# Mutations in a minibinder against a Corynebacterium lactose phosphotransferase system repressor

The surface covered by the binder was a composite of helices, short strands and loops, mixing nonpolar side chains with polar and charged ones. It belonged to the lactose phosphotransferase system repressor of Corynebacterium, of which the sequence used may represent only one domain.

Target sequence: MYATLRQDIIAEEINSHGAMTVAELAEKHGVSAETVRRDLDVLEKSRLVSRVHGGAVPWLQGQRRTGTGTSSSGTETAVSERQTSAREAKERIAIAAAGLLPTTGSVIVDAGTTTVLLADPILNHPDLAVVTNSLMLAHRLSAADHRLLRMVGGRVRGVTQAVVGADAVADFERLRADVAFLGANGVTAGFGLSTPDPSEGQTKTAMARSARRRVALVDATKLGEELLYSFARPSDIDILITDAPEDHPVVRELTTHGLDVIHA

Starting sequence of the 76-residue minibinder: GSLFQEIYEINGSYLVEVTYIDPNGEESIVNLLFPSTTTYSEVFSFMVDLMILFEENEDDFTDETIEDFYDEFEER

The two are predicted to dock like this:
């Protein structure tokens, strides 16, 4: 098929169907991904589609162009390997934490990359009430029609996509949940659980105080770290779940002081 | 820096708009389109993994990091 005719068909498909990826177009039209990328570049120059990474959407006046930059070599492999290992640790922690979810009643779930992994286990419990400050967790649960969902209000902190500050604190302080699942950026026996941002820390303190039971989800990389704001002492936490081994120096110190530790 | 993610559904395909604000306050926006065969749960897992990558590599994070991570995800 001639390139001009194929390009016209692709433009019509994208504008009729809303979005198509390079892979989908390559398979449908029996051409290479490189050929499709060239076709989409031609169509974007003609203002018939807008390029996005991985494909194209209909032309929208004023839409920002996304990058199609050249890849860099070397460092990307190392980053990918570290990210895979960190994800596995967080998944093990979340599996262990899921075992502590009540079937009914109520939970508070903190924002964070470990706590967000409770979203899918929570969906197995449609009668469990969830209160959260996490934009990502709330979106996941809402998209799956988890009806017993409350999102606290307040200022959004972009780094964690978390609602923090005085309004969030006030919302949590009006609640008493059965369990709170909390993340932390640092844990030591002397300074407790800490985070770099005071508003986030104040919000985490409110979450901790607003539940009958407090469960901290902390991967091994956080043990021994002390950040600007301590939001809970170890004695304020009922259970710490970590992928760190029992002989980790911080774990030993915490258990000596009576903190219950689950090793994921 | 700061990382924001928004997810949109377009005829059964998901688009993730990633906004990266560097330490100097300069904004970069990267739009990532997933194939229609990629489920919401898979896209959500990608968004979580991107936040983990950002958390661990804040000093070296760029908009190119976002694109490279998407490319690796799609090759799996």
């Amino acid at each position: 098929m001639y390139a001009t005719l194929r390009q016209d068909i692709i433009a019509e498909e994208i504008n009729s169907h809303g979005a198509m990826t390079v892979a989908e177009l390559a398979e449908k039209h029996g051409v290479s991904a490189e050929t499709v990328r060239r076709d989409l570049d031609v169509l974007e120059k003609s203002r018939l589609v807008s390029r996005v990474h991985g494909g194209a959407v209909p032309w929208l006046q004023g839409q920002r162009r996304t990058g199609t930059g050249t890849s860099s070599s070397g460092t990307e492999t190392a980053v990918s390997e570290r990210q895979t290992s960190a994800r596995e640790a967080k998944e093990r922690i979340a599996i262990a934490a899921a075992g502590l979810l009540p079937t009914t009643g109520s939970v508070i779930v903190d924002a964070g990359t470990t706590t967000v992994l409770l979203a899918d286990p929570i969906l197995n419990h449609p009668d469990l009430a969830v209160v959260t400050n996490s934009l990502m967790l709330a979106h996941r649960l809402s998209a799956a029609d988890h009806r017993l969902l409350r999102m606290v209000g307040g200022r959004v902190r972009g780094v964690t996509q978390a609602v923090v500050g005085a309004d969030a604190v006030a919302d949590f302080e009006r609640l008493r949940a059965d369990v709170a699942f909390l993340g932390a950026n640092g844990v030591t026996a002397g300074f407790g659980l800490s985070t770099p941002d005071p508003s986030e820390g104040q919000t985490k303190t409110a979450m901790a105080r607003s539940a009958r039971r407090r469960v901290a989800l902390v991967d091994a990389t956080k043990l021994g770290e002390e950040l600007l704001y301590s939001f809970a002492r170890p004695s304020d936490i009922d259970i710490l779940i970590t992928d760190a081994p029992e002989d980790h120096p911080v774990v030993r110190e915490l258990t000596t002081h009576g903190l219950d530790v689950i090793h994921a | 820096g700061s990382l924001f993610q928004e997810i949109y559904e377009i005829n059964g395909s998901y688009l993730v708009e990633v906004t990266y604000i560097d330490p100097n306050g300069e904004e970069s926006i990267v739009n990532l389109l997933f194939p229609s065969t990629t489920t919401y749960s898979e896209v959500f897992s990608f968004m979580v993994d991107l936040m983990i990558l950002f958390e661990e590599n804040e000093d070296d994070f760029t908009d190119e990091t976002i694109e490279d991570f998407y490319d690796e995800f799609e090759e799996r």

All structures and changes in binding described here were computed, and none was measured. A script chose the mutations, and each mutant was built from and compared with the running best, initially the starting design.

## F69L

F69L replaced a phenylalanine in the binder's second helix. Its original contacts were unknown, because the starting design could not be placed reliably on the target.

The mutant ranked higher and became the running best. Leu69 made no persistent contact with the target, so the interface did not explain the gain. A smaller side chain may have suited the binder's own packing.

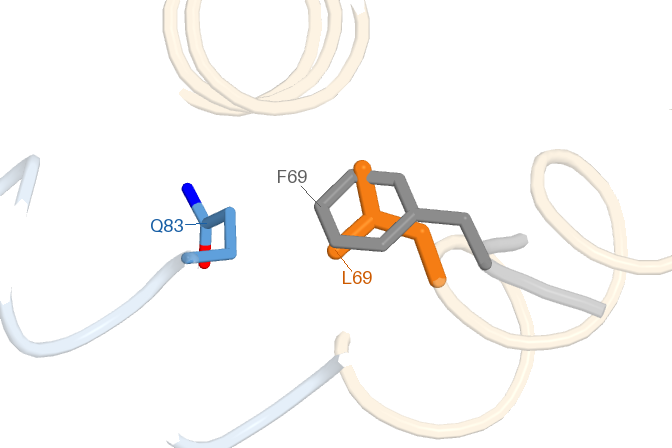
The F69L site with the target's Gln83, showing the old side chain in gray, the new one in orange and target residues in blue, as in all the close-ups. Only one of the repeated predictions is pictured each time, with dashes for its possible hydrogen bonds; the description keeps to bonds found in a majority of the models.

## Y40Q and D49R

Both mutations lay in the binder's first helix. Tyr40 had rested against the target's His139, Arg140 and Ala143, with a hydrogen bond to His139. Asp49 had formed a salt bridge with the target's Arg87, and had packed against and hydrogen-bonded to Gln83.

The predicted effect was negative, and the pair was discarded. The mutant no longer had a dependable position on the target. Losing an aromatic ring or placing a positive charge beside Arg87 could each have been responsible.

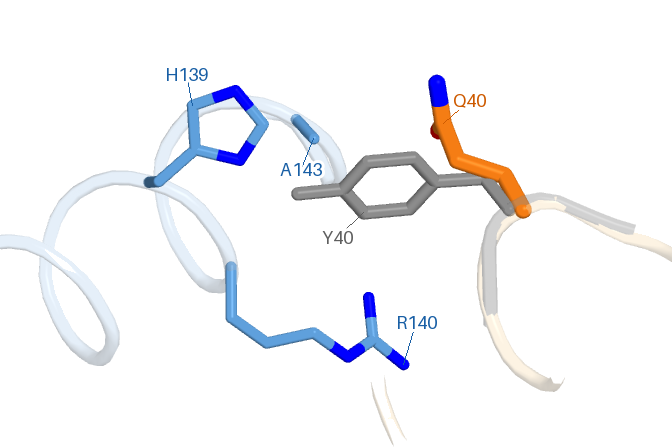
Y40Q, laid onto the earlier design's pose, with the target's His139, Arg140 and Ala143.

## D71Q

Asp71, in the binder's second helix, had been hydrogen-bonded to the target's His53. D71Q exchanged its carboxylate for a longer, neutral amide.

The change was predicted to be harmless but brought no advantage, so Asp71 stayed. Gln71 found no lasting partner on the target, which suggested that the original hydrogen bond contributed little.

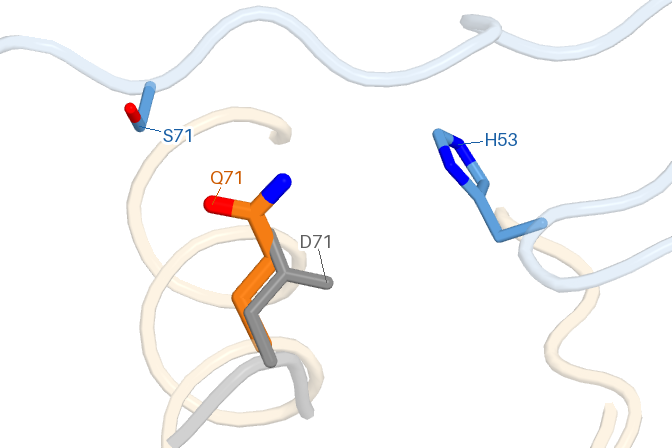
D71Q with the target's His53 and Ser71.

## S13Q

S13Q lengthened a side chain in the binder's second strand, where Ser13 had made no regular contact with the target.

The mutant ranked level with the running best and was not kept. Gln13 only grazed the target's Ala19, Met20, Thr21 and Glu24. Elsewhere, the binder's Phe44 reached the target's Ala119 and its Phe54 reached Val159, without evident benefit.

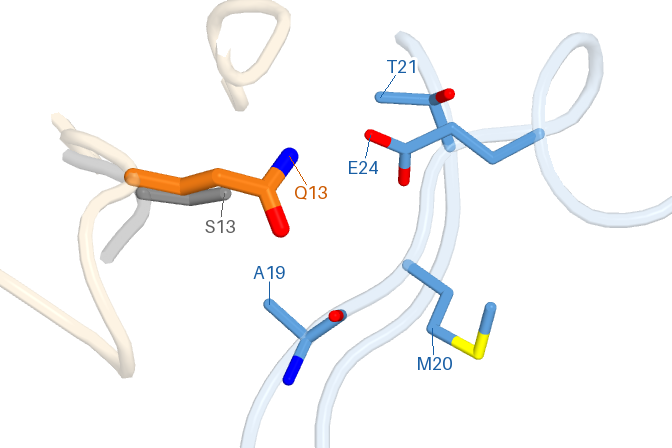
S13Q with the target's Ala19, Met20, Thr21 and Glu24.

## N31R and F44W

Asn31, in the binder's third strand, had lain against the target's Val52 and shared a backbone hydrogen bond with His53. Phe44, in the first helix, had contacted the target's Val116, Met136 and Arg140. N31R and F44W enlarged both side chains.

The modelled interface improved greatly, and this mutant became the running best. Arg31 preserved the earlier contacts and added a hydrogen bond to the backbone of the target's Arg64. Trp44 also kept its predecessor's partners, extended to Ala119 and hydrogen-bonded to the backbone of Met136. The binder's Glu55 came to rest on the target's Thr113.

An indole offers more nonpolar surface than a phenyl ring, together with an NH donor, and plausibly fitted this largely hydrophobic patch better. The gain could not, however, be divided between the two mutations.

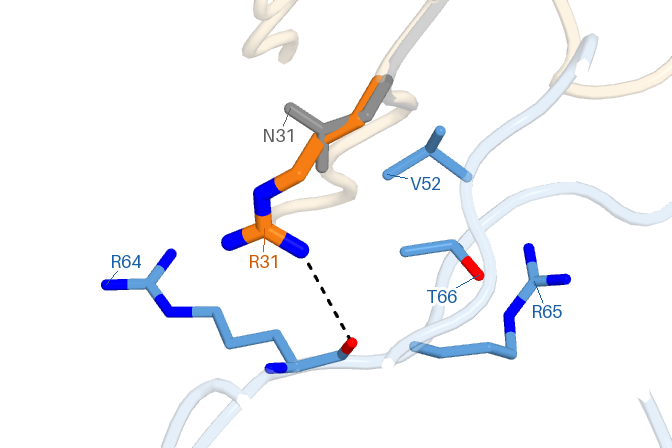
N31R with the target's Val52, Arg64, Arg65 and Thr66.

## I29L

Ile29, in the binder's third strand, had leaned on the target's Arg64. I29L moved the branch point of the side chain without altering its size.

The prediction was essentially unchanged, and isoleucine was retained. Leu29 merely brushed the target's Arg64 and Thr66, and the binder's Glu55 slipped off Thr113. Neither loosened contact appeared critical.

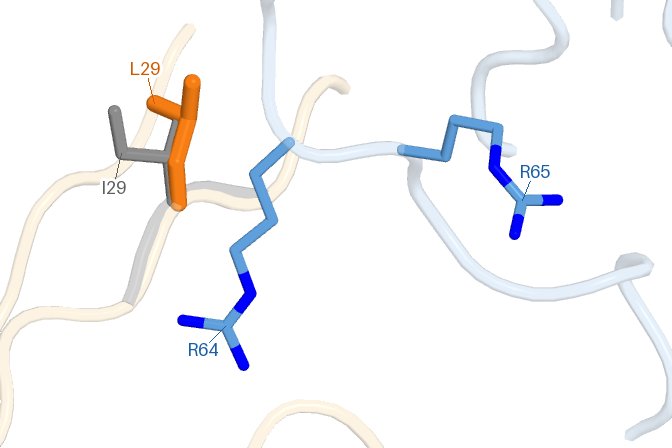
I29L with the target's Arg64 and Arg65.

## M51Q

Met51, in the binder's first helix, had nestled among the target's Thr113, Met136 and Thr160. M51Q substituted a polar side chain of similar length.

This mutant came out far behind in the prediction and was dropped. Gln51 still touched the target's Met136 and hydrogen-bonded to the backbone of Val159, but lost both threonines. The binder's Met47 left the target's Met136 and its Ile52 left Arg87. Its Val48 gained contact with Met136, and hydrogen bonds to the target's Gly158–Gln161 loop rearranged.

The site probably favored a nonpolar occupant, since an amide is costly to strip of water and the new hydrogen bond need not have repaid that cost.

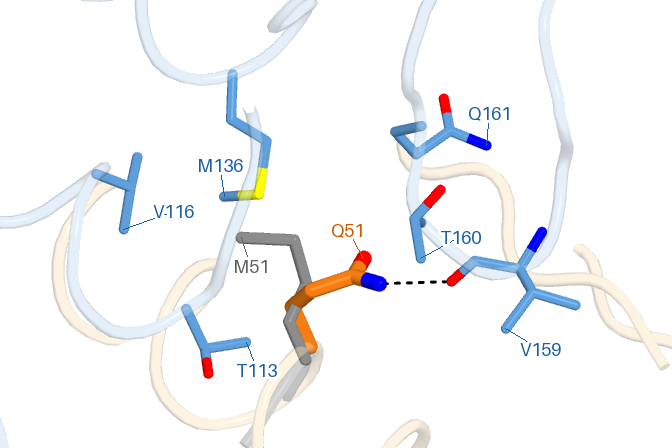
M51Q with the target's Thr113, Val116, Met136, Val159, Thr160 and Gln161.

## S2V

S2V placed a hydrophobic residue near the start of the binder's first strand, where Ser2 had only skimmed the target's Val159.

The predicted effect was neutral, and the running best stood. Val2 made an equally faint contact with the target's Gly158, which the binder's Phe4 now also touched. Position 2 seemed too peripheral for the added nonpolar surface to matter.

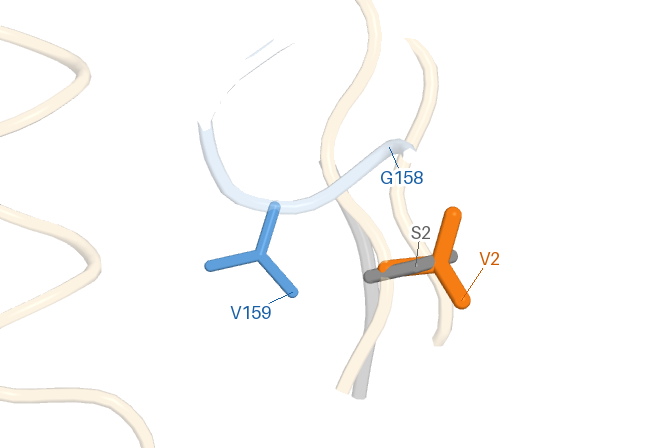
S2V with the target's Gly158 and Val159.

## E27Q

Glu27, in the binder's third strand, had formed a salt bridge with the target's Arg64. E27Q removed the charge while preserving the shape.

The mutant ranked neither higher nor lower and was set aside. Gln27 had no stable contact with the target, so the bridge appeared dispensable, as ion pairs exposed to water often are.

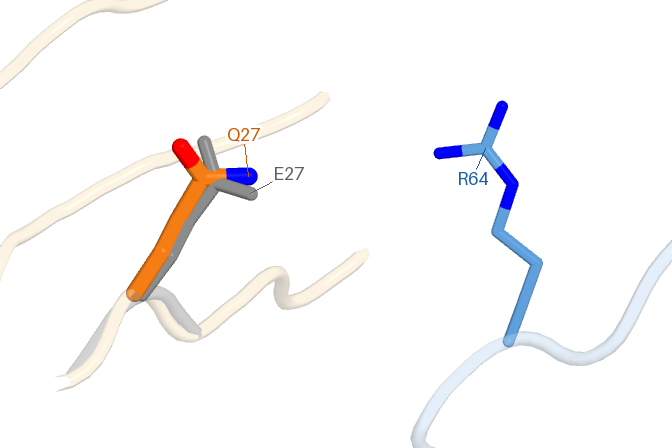
E27Q with the target's Arg64.

## L53H

Leu53, in the binder's first helix, had packed against the target's Gln83. L53H introduced a polar ring in its place.

The mutation was predicted to be harmful and was not carried forward. The new histidine touched the target's Val79 and Gln83 and hydrogen-bonded to the latter, while the binder's Asn57 lost contact with Val79. These contacts did not readily explain the decline, although a rigid, polar ring may have fitted less comfortably than leucine.

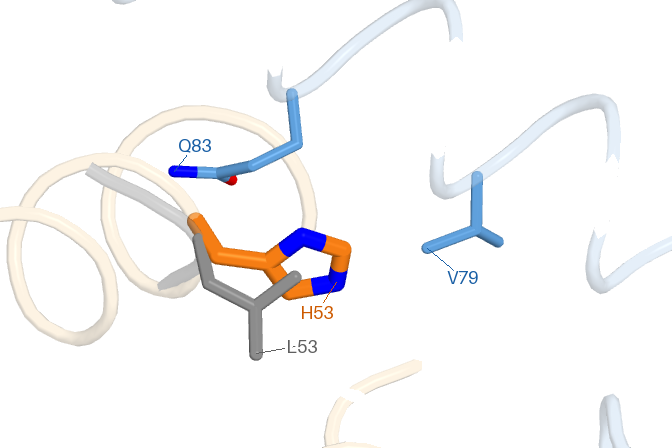
L53H with the target's Val79 and Gln83.

## D49W and L53Y

D49W and L53Y put aromatic rings on successive turns of the binder's first helix. Asp49 had engaged the target's Arg87 through a salt bridge and Gln83 through hydrogen bonds, and Leu53 had also lain against Gln83.

The modelled interface deteriorated sharply, leaving the running best in place. Trp49 packed against the target's Val79 and Arg87, and Tyr53 against Val79 and Gln83, while the binder's Asn57 again left Val79. The added bulk apparently failed to replace the polar bonds of aspartate, though a ring at position 53 may have carried its own penalty.

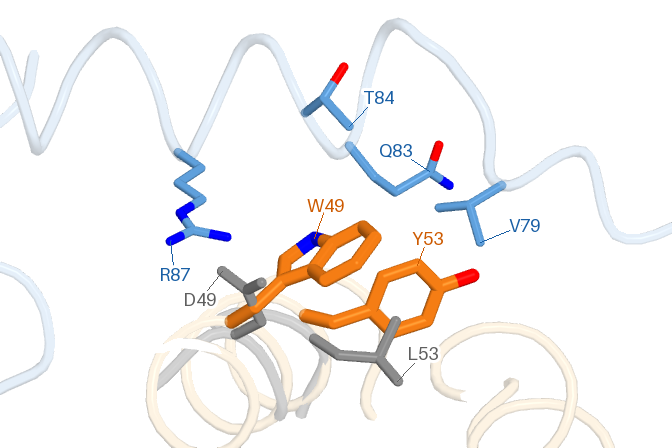
D49W and L53Y with the target's Val79, Gln83, Thr84 and Arg87.

## N11R and S45G

Asn11, in a binder loop, had touched the target's His17 and hydrogen-bonded to its backbone. Ser45, in the first helix, had been hydrogen-bonded to the target's Arg87.

The double mutant ranked lower and was rejected. Arg11 maintained the His17 contacts and added a bond to the backbone of the target's Ser16, whereas Gly45 lost hold of Arg87. The binder's Leu53 gained a backbone hydrogen bond to the target's Gln83, and its Asn57 left Val79. Glycine was the likelier cause, because it removed a hydroxyl and tends to destabilize helices, but it was not tested alone.

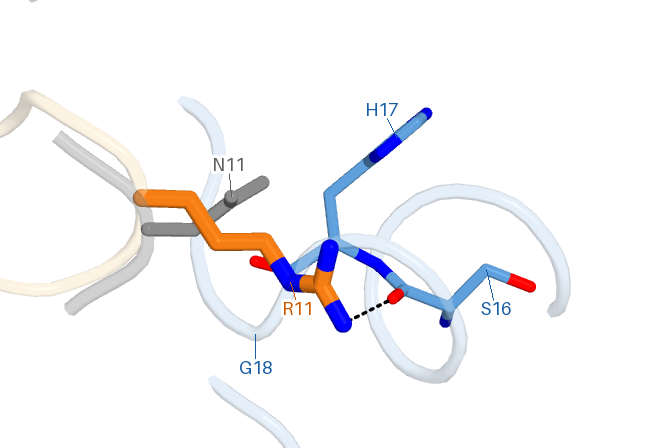
N11R with the target's Ser16, His17 and Gly18.

## W44F and T65D

W44F restored phenylalanine in the binder's first helix, where Trp44 had covered the target's Val116, Ala119, Met136 and Arg140 and bonded to the Met136 backbone. T65D altered a residue of the second helix that had scarcely reached the target's Val79.

The predicted effect was strongly negative, and neither mutation was adopted. Phe44 retained only the target's Met136 and Arg140, while Asp65 formed a salt bridge with Arg82. Among other shifts, the binder's Met47 separated from the target's Met136, and its Glu55 lost a salt bridge to Lys222. The result was consistent with an important role for tryptophan, although T65D could have contributed.

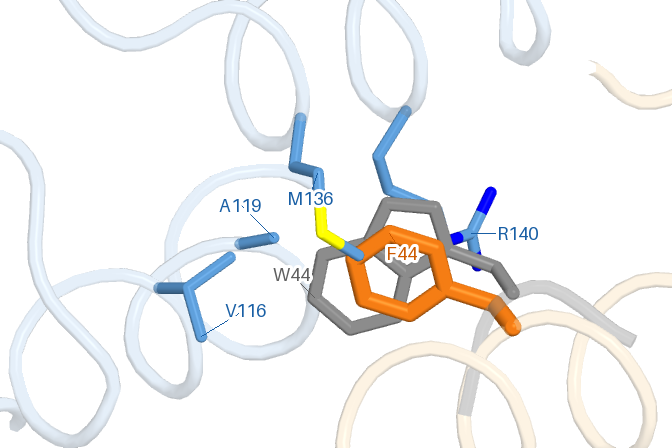
W44F with the target's Val116, Ala119, Met136 and Arg140.

## E64Y

Glu64, in the binder's second helix, had sat close to the target's Glu76, another negative residue. E64Y replaced it with an uncharged aromatic side chain.

The mutant came out ahead in the prediction and took over as the running best. Tyr64 lay against the target's Gly69 and Ser72 and hydrogen-bonded to the Gly69 backbone. The binder's Met51 gained contact with the target's Val159, and its Leu53 replaced Asn57 against Val79. The mutation probably both relieved charge repulsion and supplied a flat surface for a loop of small residues.

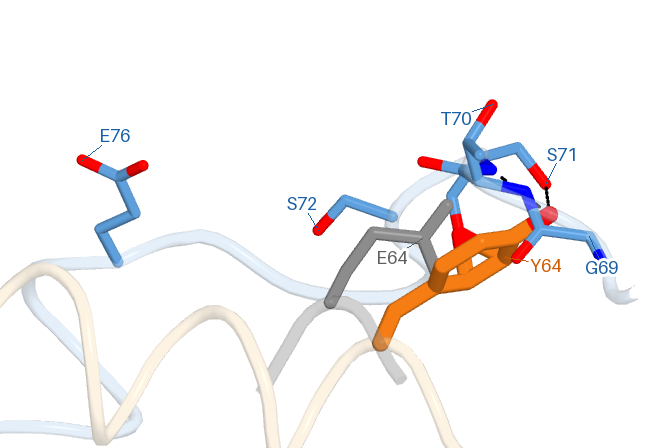
E64Y with the target's Gly69, Thr70, Ser71, Ser72 and Glu76.

## D49H and E67L

Asp49, in the binder's first helix, had continued to pair with the target's Arg87 and hydrogen-bond to Gln83. Glu67, in the second helix, had rested on the target's His53.

Together, D49H and E67L ranked far lower and were abandoned. His49 touched and hydrogen-bonded to the target's Arg87, but lost the salt bridge and the Gln83 contacts. Leu67 packed against the target's His53 and Ser71. The binder's Met51 touched the target's Thr113, but its Leu3 left Val159, and its Ser36 and Ser45 lost backbone hydrogen bonds to Glu24 and Arg87, respectively.

Every replacement of Asp49 had accompanied a decline, suggesting that its negative charge mattered, but each had come with a second mutation.

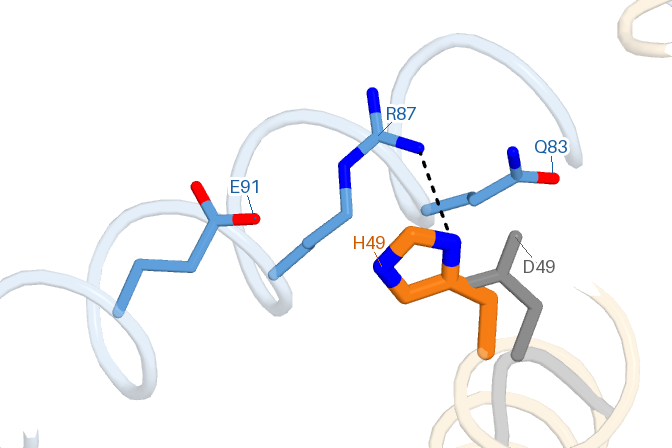
D49H with the target's Gln83, Arg87 and Glu91.

## The resulting design and the preferences of the target

The best design overall carried F69L, N31R, F44W and E64Y. It ranked far higher than the starting design, and its interface was predicted with confidence.

Final sequence: GSLFQEIYEINGSYLVEVTYIDPNGEESIVRLLFPSTTTYSEVWSFMVDLMILFEENEDDFTDYTIEDLYDEFEER

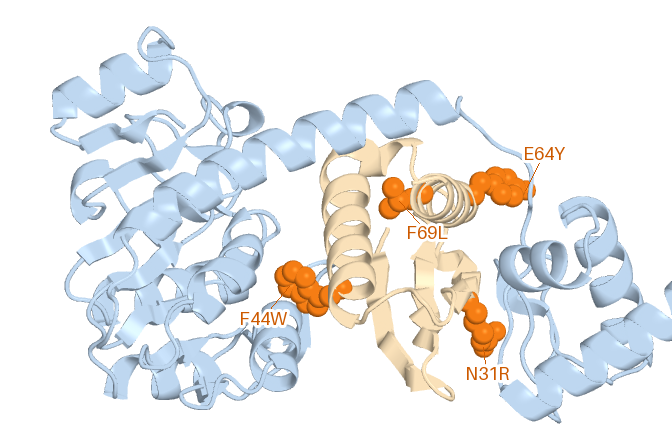
The whole final complex, with the target in pale blue, the binder in pale orange and the side chains that differ from the start as orange spheres.

The predictions favored a first helix that presented nonpolar side chains around the target's Met136. Methionine was clearly preferred to glutamine at binder position 51, and mutants with paired changes pointed to tryptophan at 44. Along the target's Val79–Arg87 stretch, leucine was preferred to histidine at binder position 53. Less direct evidence supported Asp49 and Ser45 facing the target's Arg87, and Tyr40 against its His139.

Beyond this helix, the favored binder had Tyr64 against the target's Gly69 loop, Leu69 with no steady target contact, and Arg31 in a strand bonded to the backbone of the target's His53. The substitutions tried at binder positions 2, 13, 27, 29 and 71 made little difference. The modelling argued against a polar residue at 51, rings at 53 and an acid at 64 beside the target's Glu76, and more tentatively against glycine at 45, a smaller ring at 44 or loss of the carboxylate at 49.